The target was eukaryotic translation initiation factor 1.

Target sequence: AGALANGAYPFADASKGDDLLPAGTEDYIHIRIQQRNGRKTLTTVQGIADDYDKKKLVKAFKKKFACNGTVIEHPEYGEVIQLQGDQRKNICQFLVEIGLAKDDQLKVHGF

Starting antibody Fv, numbered sequentially along each chain: VH: QVQLVQSGAEVKKPGSSVKVSCKASGGNFSDSSIHWVRQAPGQGLEWIGRILVEFGGTNYNQKFKGRATITADKSTSTAYMELSSLRSEDTAVYYCARHDYMSETAAWYWGQGTLVTVSS VL: QIQLTQSPSSLSASVGDRVTITCSASSSISYIYWYQQKPGKAPKAWIYYTSKLASGVPSRFSGSGSGTDYTLTISSLQPEDFATYYCQQNEGTPSTFGGGTKVEIK

Co-folded model of the target and the binder:
Amino acid sequence: AGALANGAYPFADASKGDDLLPAGTEDYIHIRIQQRNGRKTLTTVQGIADDYDKKKLVKAFKKKFACNGTVIEHPEYGEVIQLQGDQRKNICQFLVEIGLAKDDQLKVHGF
Amino acid sequence: QVQLVQSGAEVKKPGSSVKVSCKASGGNFSDSSIHWVRQAPGQGLEWIGRILVEFGGTNYNQKFKGRATITADKSTSTAYMELSSLRSEDTAVYYCARHDYMSETAAWYWGQGTLVTVSS
Amino acid sequence: QIQLTQSPSSLSASVGDRVTITCSASSSISYIYWYQQKPGKAPKAWIYYTSKLASGVPSRFSGSGSGTDYTLTISSLQPEDFATYYCQQNEGTPSTFGGGTKVEIK
């Protein structure tokens, strides 16, 4: 997806995955990138279960990946983690390593 | 240097509950997960569940869901595992294990084990 | 859940022998952990991230593998290596262990 002047979010592209999901795959963690104005890349993480403290998880990501990050509130998706840079590989490796997610629960967009 | 010290052995009757403690020293307790693993006499290792201390959230082996409760107290650097509705087949050594996932080595450390004997 | 099958379940070998223990996963995983356990003692972390030796582990131990097939190798068995070795995956829920491999010295 290209960067847009009006700041289109990667979440709009996630809705294009209107594909019927196989049974047992409805609880994905979605990892997306957005490159705005061709310069800065952001990575978003959507779908981490509500019983995890996402603010503290962002602190761990920032420390482990040496990047900036924050939790944003999305009207449809709730709390979404936003990290500076392309952190898709780093996020996947970390979440699997600590056992928060299985590899098959992670849906990485924008490769 | 990380050390994990568990509470002492317990003898319990069927139908009762047990709560095992695991006190951590060294390293950053909040940057770890605490796992509980048991070993019945002469048997292998069986994972019960874990807690991610800083982020919250627990995961349980489905075999123990509804009977096992794992908690952590950051102020005392202590994790707990409570197992309810005990049966004789719950007789085992219960270990806590700490995974320091924020460190470069992501090392695992084990407590000394707590024998829980369930008999009438 | 991801099942780990260790082979052999036990073995007897002489001091100086090369020993290989295998751990096969029912589906692809990224990492395996290995533990050494002596009778009456807690397990000790031995190898993490498939191939990285834990602190104090002798260099005669090595780990390798990828995907579904992993190994622990002792290049020259020593008397102190008598123990049971377990593999573990910690990627999914539940985390699972292999059934163990008991190494006995002839």
């Amino acid at each position: 997806a290209g960067a847009l002047a009006n700041g289109a979010y990667p979440f709009a592209d996630a809705s294009k995955g209107d594909d019927l999901l196989p049974a047992g795959t409805e609880d994905y963690i979605h990892i997306r990138i957005q490159q705005r104005n061709g310069r800065k890349t952001l990575t978003t993480v959507q779908g981490i279960a509500d019983d995890y403290d996402k603010k503290k998880l962002v602190k761990a990501f920032k420390k482990k990946f040496a990047c900036n990050g924050t939790v944003i509130e999305h009207p449809e998706y709730g709390e979404v983690i936003q990290l500076q840079g392309d952190q898709r590989k780093n996020i996947c490796q970390f979440l699997v390593e600590i056992g928060l997610a299985k590899d098959d629960q992670l849906k990485v967009h924008g490769f | 240097q990380v050390q994990l010290v568990q509470s002492g052995a317990e003898v319990k009757k069927p139908g009762s509950s047990v709560k095992v403690s695991c006190k951590a020293s060294g390293g950053n307790f909040s940057d770890s997960s605490i796992h509980w693993v048991r070993q019945a006499p002469g048997q292998g290792l069986e994972w019960i569940g874990r807690i991610l201390v800083e982020f919250g959230g627990t995961n349980y082996n489905q075999k123990f869901k509804g009977r096992a409760t794992i908690t952590a107290d950051k102020s005392t650097s202590t994790a707990y595992m409570e197992l309810s509705s005990l049966r004789s087949e719950d007789t085992a050594v219960y270990y806590c294990a700490r995974h320091d996932y924020m460190s470069e080595t992501a090392a695992w450390y084990w407590g000394q084990g707590t024998l829980v004997t369930v008999s009438s | 859940q991801i099942q780990l099958t260790q082979s052999p379940s036990s073995l007897s070998a002489s001091v100086g022998d090369r020993v290989t223990i295998t751990c096969s996963a029912s589906s692809s995983i990224s990492y395996i952990y290995w533990y050494q356990q002596k009778p009456g003692k807690a397990p000790k972390a031995w190898i993490y991230y498939t191939s990285k030796l834990a602190s104090g582990v002798p260099s005669r131990f090595s780990g390798s593998g990828s995907g579904t097939d992993y190994t622990l190798t002792i290049s020259s068995l020593q008397p102190e290596d008598f123990a049971t070795y377990y593999c573990q995956q910690n990627e999914g829920t539940p985390s699972t262990f292999g059934g163990g491999t008991k190494v006995e010295i002839k």

All structures and binding effects described here came from computed models of the complex, not from measurement.

## Design 1: light E91D and T93I

The light-chain substitutions E91D and T93I were predicted to bind worse than the starting antibody, which remained the working design. In CDR-L3, Glu91 had rested against target Val96, whereas the shorter aspartate only grazed target Lys102. Light Ile93 lost the threonine's faint contact with that lysine. Either loss may have contributed.

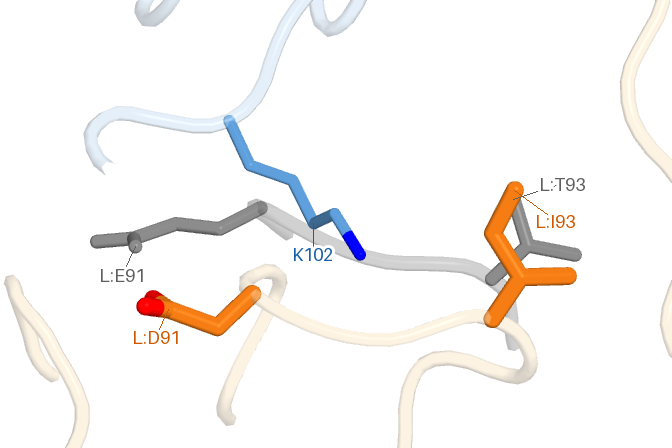
Light E91D and T93I near target Lys102, with the old binder laid onto the new pose, old side chains in gray, new ones in orange and the target's in blue. Here and below, any dashes link polar atoms that lie close in one sampled model; the text goes by what most predictions agree on, which may be fewer bonds.

## Design 2: heavy E54Q and F55K

Heavy E54Q with F55K came out far behind in the prediction. In CDR-H2, Glu54 had lain against target Lys56, while heavy Phe55 had covered the target's helical Lys56, Leu57 and Ala60 and shared a backbone hydrogen bond with its Asp53. The variant could not be placed reliably. Removing an aromatic ring and making the loop more positive beside a target lysine plausibly both hurt.

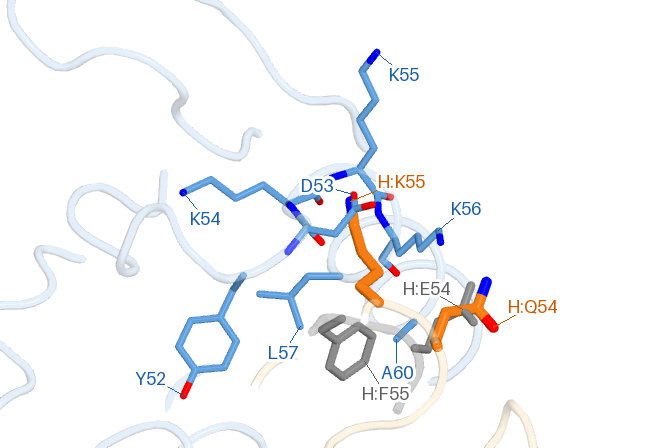
Heavy E54Q and F55K laid onto the earlier pose, near target Asp53, Lys56, Leu57 and Ala60.

## Design 3: heavy H99R

The predicted effect of heavy H99R was negative. His99, in CDR-H3, had scarcely reached target Glu97; arginine lay against it and hydrogen-bonded to its backbone. These added contacts did not explain the decline.

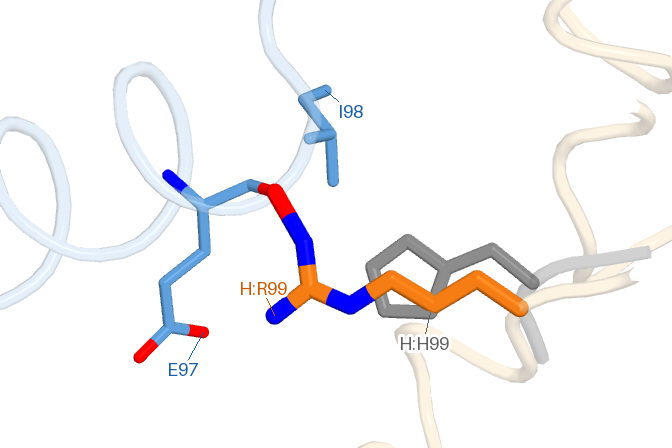
Heavy H99R beside target Glu97 and Ile98.

## Design 4: heavy R50K and Y101H

Combining heavy R50K and Y101H weakened predicted binding. Arg50, in CDR-H2, had hydrogen-bonded to target Tyr52 and the backbone of target Gly99. Lysine bonded instead to the backbone of target Ile98, perhaps because its single amine could not span what the branched guanidinium had. In CDR-H3, His101 preserved the tyrosine's contacts with target Lys64, Phe94 and Ile98, so suspicion fell on R50K, though it was not tested alone.

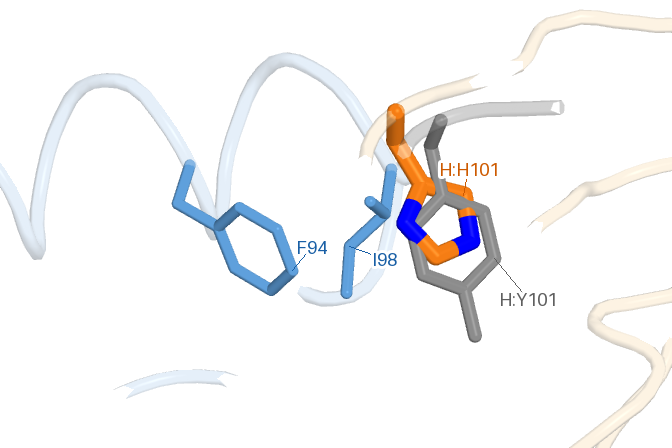
Heavy Y101H with target Phe94 and Ile98.

## Design 5: heavy E54D and light N90W

Heavy E54D with light N90W left the prediction essentially unchanged and was not retained. Heavy Asp54 stayed against target Lys56 and added a salt bridge to it. Light Trp90 settled on target Gly99, where asparagine had only skimmed the stretch from Val96 to Gly99. The closer contacts brought no net advantage.

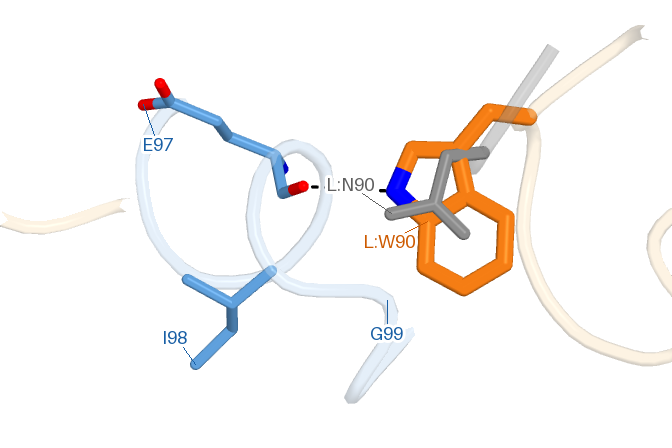
Light N90W beside target Glu97, Ile98 and Gly99.

## Design 6: heavy R50G and light Y31Q

With heavy R50G and light Y31Q, the antibody was predicted to bind worse. Glycine gave up both of the arginine's hydrogen bonds, and nearby heavy Leu52 and Phe55 parted from target Tyr52 and Ala60, respectively. New polar contacts with target Lys56 and Glu97 apparently did not compensate. Light position 31, in CDR-L1, had no lasting contact before or after, making the missing arginine the likelier cause.

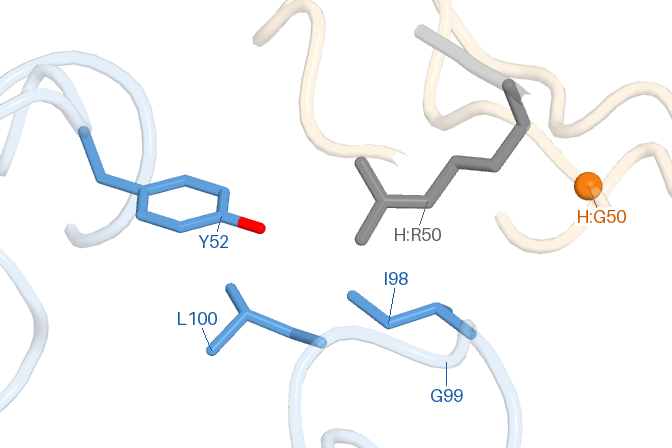
Heavy R50G near target Tyr52, Ile98, Gly99 and Leu100.

## Design 7: heavy F55G and light E91D

Heavy F55G plus light E91D had a strongly negative predicted effect. No trustworthy arrangement of the complex emerged. Glycine offered nothing to replace the phenyl ring on target Lys56, Leu57 and Ala60, although shortening the light-chain glutamate beside target Val96 may also have mattered.

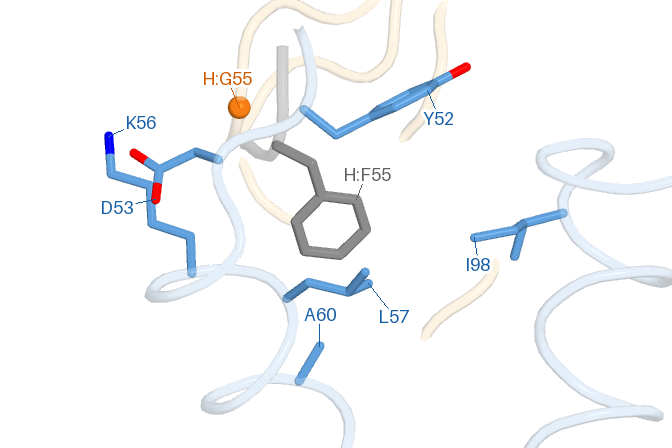
Heavy F55G laid onto the earlier pose, near target Lys56, Leu57 and Ala60.

## Design 8: light Y49K

Light Y49K came out ahead in the prediction and became the working design. Tyr49, in CDR-L2, had leaned on target Glu97 and hydrogen-bonded to it. Lysine kept the packing and formed a salt bridge, and heavy His99 also closed onto that glutamate. Pairing the carboxylate with a positive charge was the probable source of the gain.

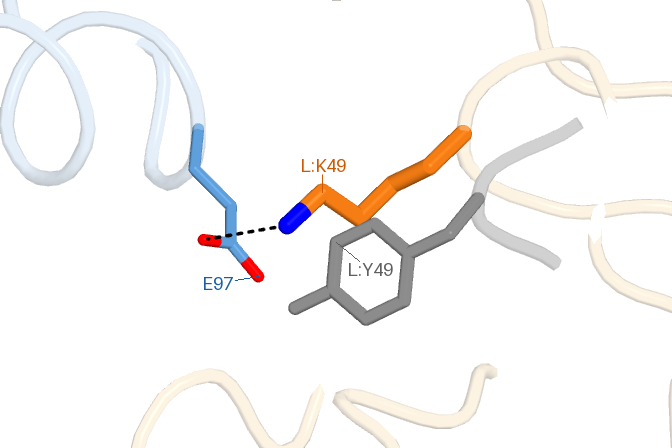
Light Y49K beside target Glu97.

## Design 9: heavy H99W

Heavy H99W was predicted to bind much worse than the new working design. Where histidine had packed against target Glu97, tryptophan hardly touched it. The bulky, rigid indole may have fitted poorly at the base of CDR-H3, but this one weakened contact did not fully account for so large a decline.

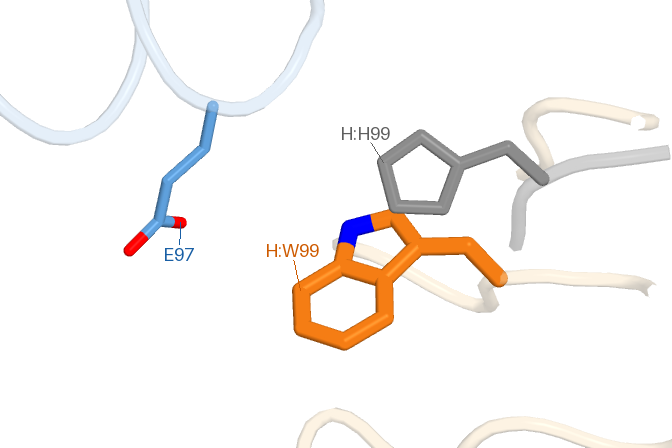
Heavy H99W with target Glu97.

## Design 10: heavy M102D and light K49S

The pairing of heavy M102D and light K49S fell behind in the prediction. Met102, in CDR-H3, had nestled among target Ala60, Lys63, Lys64 and Phe94, and light Lys49 had held target Glu97. Neither replacement maintained a contact, and the antibody shifted on the target. Aspartate was probably too short and polar to replace the methionine's packing, while serine could not form a salt bridge.

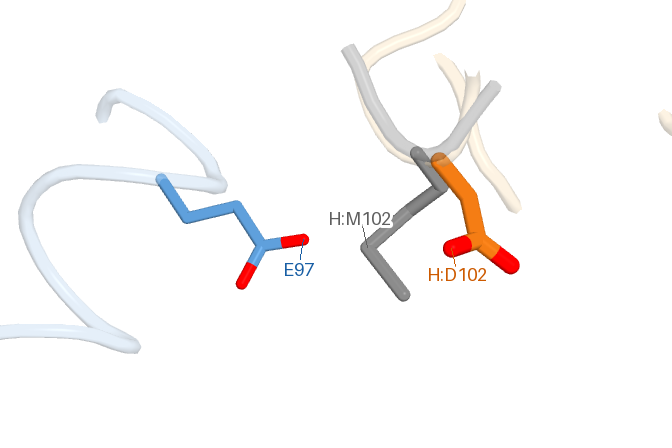
Heavy M102D and target Glu97, with the old binder laid onto the new pose.

## Design 11: heavy R50E and G56Q

For heavy R50E with G56Q, the predicted effect was negative. Glutamate, unable to donate hydrogen bonds as arginine had, merely brushed target Ile98 and Gly99. Heavy Gln56 lost the glycine's marginal contact with target Asp51. Heavy Leu52 also left target Tyr52, and heavy Phe55 lost its backbone bond to target Asp53, suggesting a wider disturbance of CDR-H2.

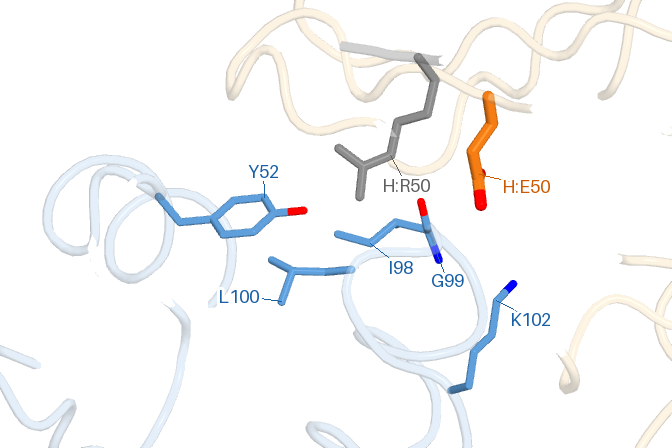
Heavy R50E near target Tyr52, Ile98 and Gly99.

## Design 12: heavy E54W

Predicted binding fell sharply with heavy E54W. Tryptophan kept the glutamate's packing against target Lys56 and added hydrogen bonds with it, but neighboring heavy Phe55 lost its backbone bond to target Asp53. The large ring may have displaced the loop, and it also removed a negative charge beside the lysine.

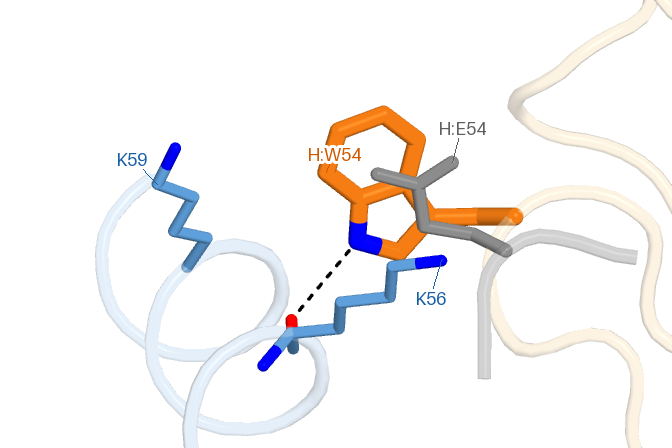
Heavy E54W beside target Lys56 and Lys59.

## Design 13: heavy F55Q and light E91K

Heavy F55Q with light E91K was predicted to bind far worse, and its position on the target was uncertain. Polar glutamine was presumably a poor substitute for the ring against target Leu57 and Ala60. In the working design, light Glu91 had contacted target Val96 and Lys102, so reversing its charge may have added repulsion.

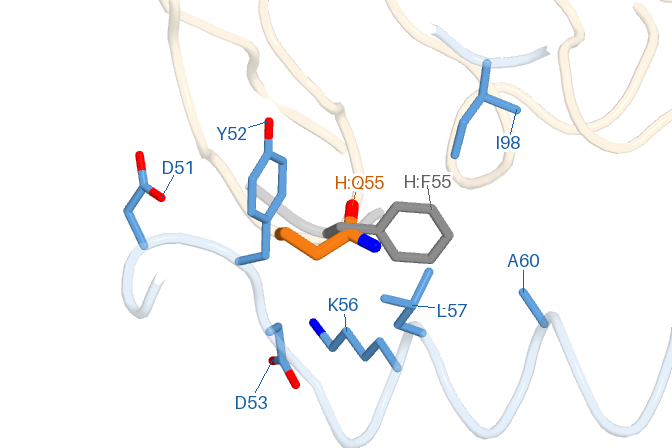
Heavy F55Q laid onto the earlier pose, near target Asp53, Lys56, Leu57 and Ala60.

## Design 14: heavy M102Y and light E91D

Heavy M102Y and light E91D together had a positive predicted effect, and both joined light Y49K in the working design. As the pose shifted, tyrosine kept the methionine's contact with target Phe94 but exchanged target Ala60, Lys63 and Lys64 for Glu97 and Ile98, a helical surface that plausibly suited a broad ring. Heavy Phe55 reached target Ile98 and the backbone of heavy Thr58 bonded to target Asp51, while polar links to target Lys63 and Lys64 disappeared.

Light Asp91 retained only a slight touch on target Lys102. The contacts therefore pointed toward the tyrosine, although its contribution was not isolated.

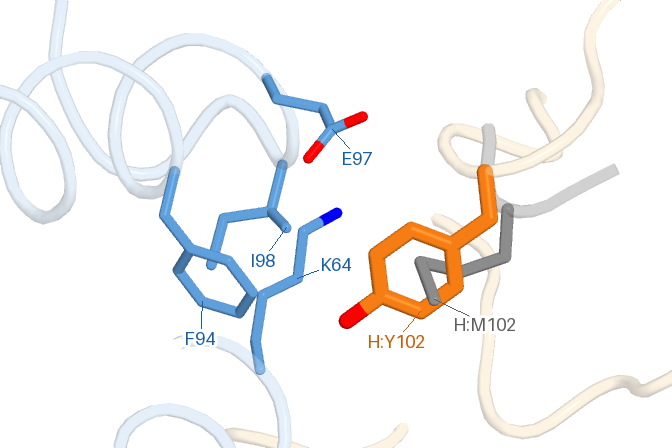
Heavy M102Y with target Lys64, Phe94, Glu97 and Ile98, the old binder laid onto the new pose.

## Design 15: light N90E and G92Y

Light N90E with G92Y came out about level in the prediction, and the working design stood. Light position 90 hydrogen-bonded to target Lys102 through its backbone, which either residue could supply. Light position 92 traded a glancing contact with that lysine for an equally faint one with target Asp104.

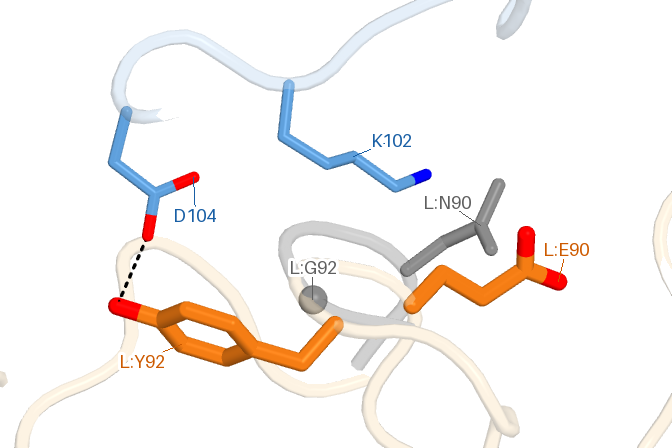
Light N90E and G92Y near target Lys102 and Asp104.

## Design 16: heavy H99R and light P94L

Heavy H99R combined with light P94L was predicted to bind better, and both were kept. Heavy His99 had by now lost steady contact, whereas arginine bonded to the backbone of target Glu97. Light position 94 made no persistent contact as proline or leucine, but the pose shifted, bringing light Asp91 against target Lys102 and light Thr93 against target Gly99 and Ala101.

The same arginine bond had accompanied a decline in design 3. The difference may have come from the intervening substitutions, or from freeing CDR-L3 of a proline's constraint.

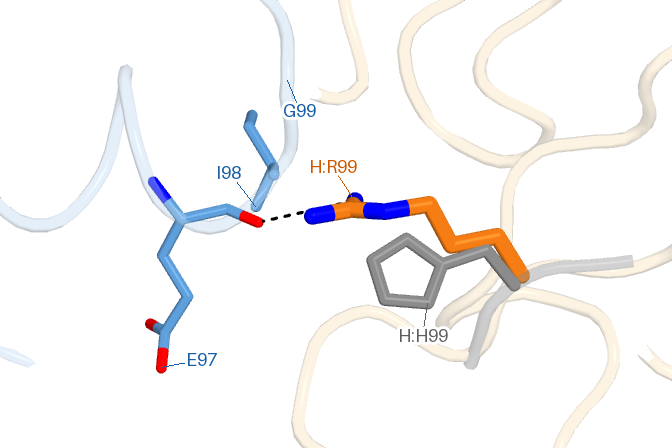
Heavy H99R beside target Glu97, Ile98 and Gly99.

## What the target asked of a binder

Design 16 was the best overall and was predicted to bind far better than the start, in a confidently modelled complex. It carried heavy H99R and M102Y with light Y49K, E91D and P94L.

Final sequence: VH: QVQLVQSGAEVKKPGSSVKVSCKASGGNFSDSSIHWVRQAPGQGLEWIGRILVEFGGTNYNQKFKGRATITADKSTSTAYMELSSLRSEDTAVYYCARRDYYSETAAWYWGQGTLVTVSS VL: QIQLTQSPSSLSASVGDRVTITCSASSSISYIYWYQQKPGKAPKAWIYKTSKLASGVPSRFSGSGSGTDYTLTISSLQPEDFATYYCQQNDGTLSTFGGGTKVEIK

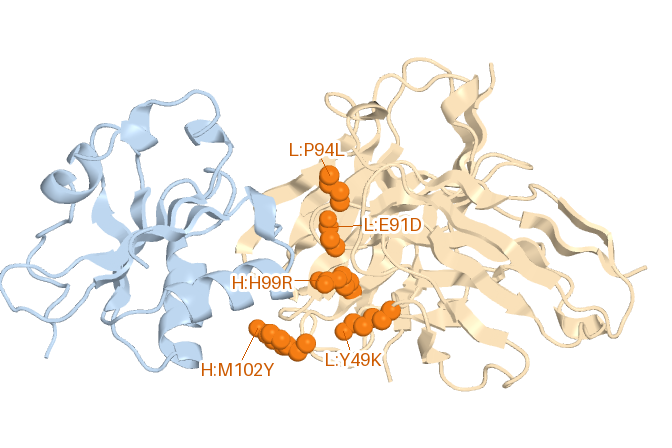
The whole final complex, with the target in pale blue, the binder in pale orange and side chains that differ from the start as orange spheres.

The predictions favored an intact CDR-H2 core. Heavy Phe55 supplied an aromatic ring against target Lys56, Leu57, Ala60, Phe94 and Ile98, and heavy Leu52 a hydrophobic contact with target Tyr52, Ile98 and Leu100. Heavy Arg50 bridged target Tyr52 and Gly99 with hydrogen bonds, an acidic heavy residue 54 suited target Lys56, and the loop's backbone bonded to target Asp51 and Asp53.

Around that core, they favored tyrosines at heavy 101 and 102, against target Ile98 and Glu97. Lysine at light 49 was the only substitution to help on its own, although its salt bridge was not among the final contacts. Heavy Tyr102 and Arg99 and light Asp91 and Leu94 were supported only in combinations.

The predictions disfavored designs that replaced heavy Phe55 or Arg50, put tryptophan at heavy 54 or 99, or placed short polar residues at both heavy 102 and light 49. An added hydrogen bond or salt bridge was not, by itself, a dependable sign of better predicted binding.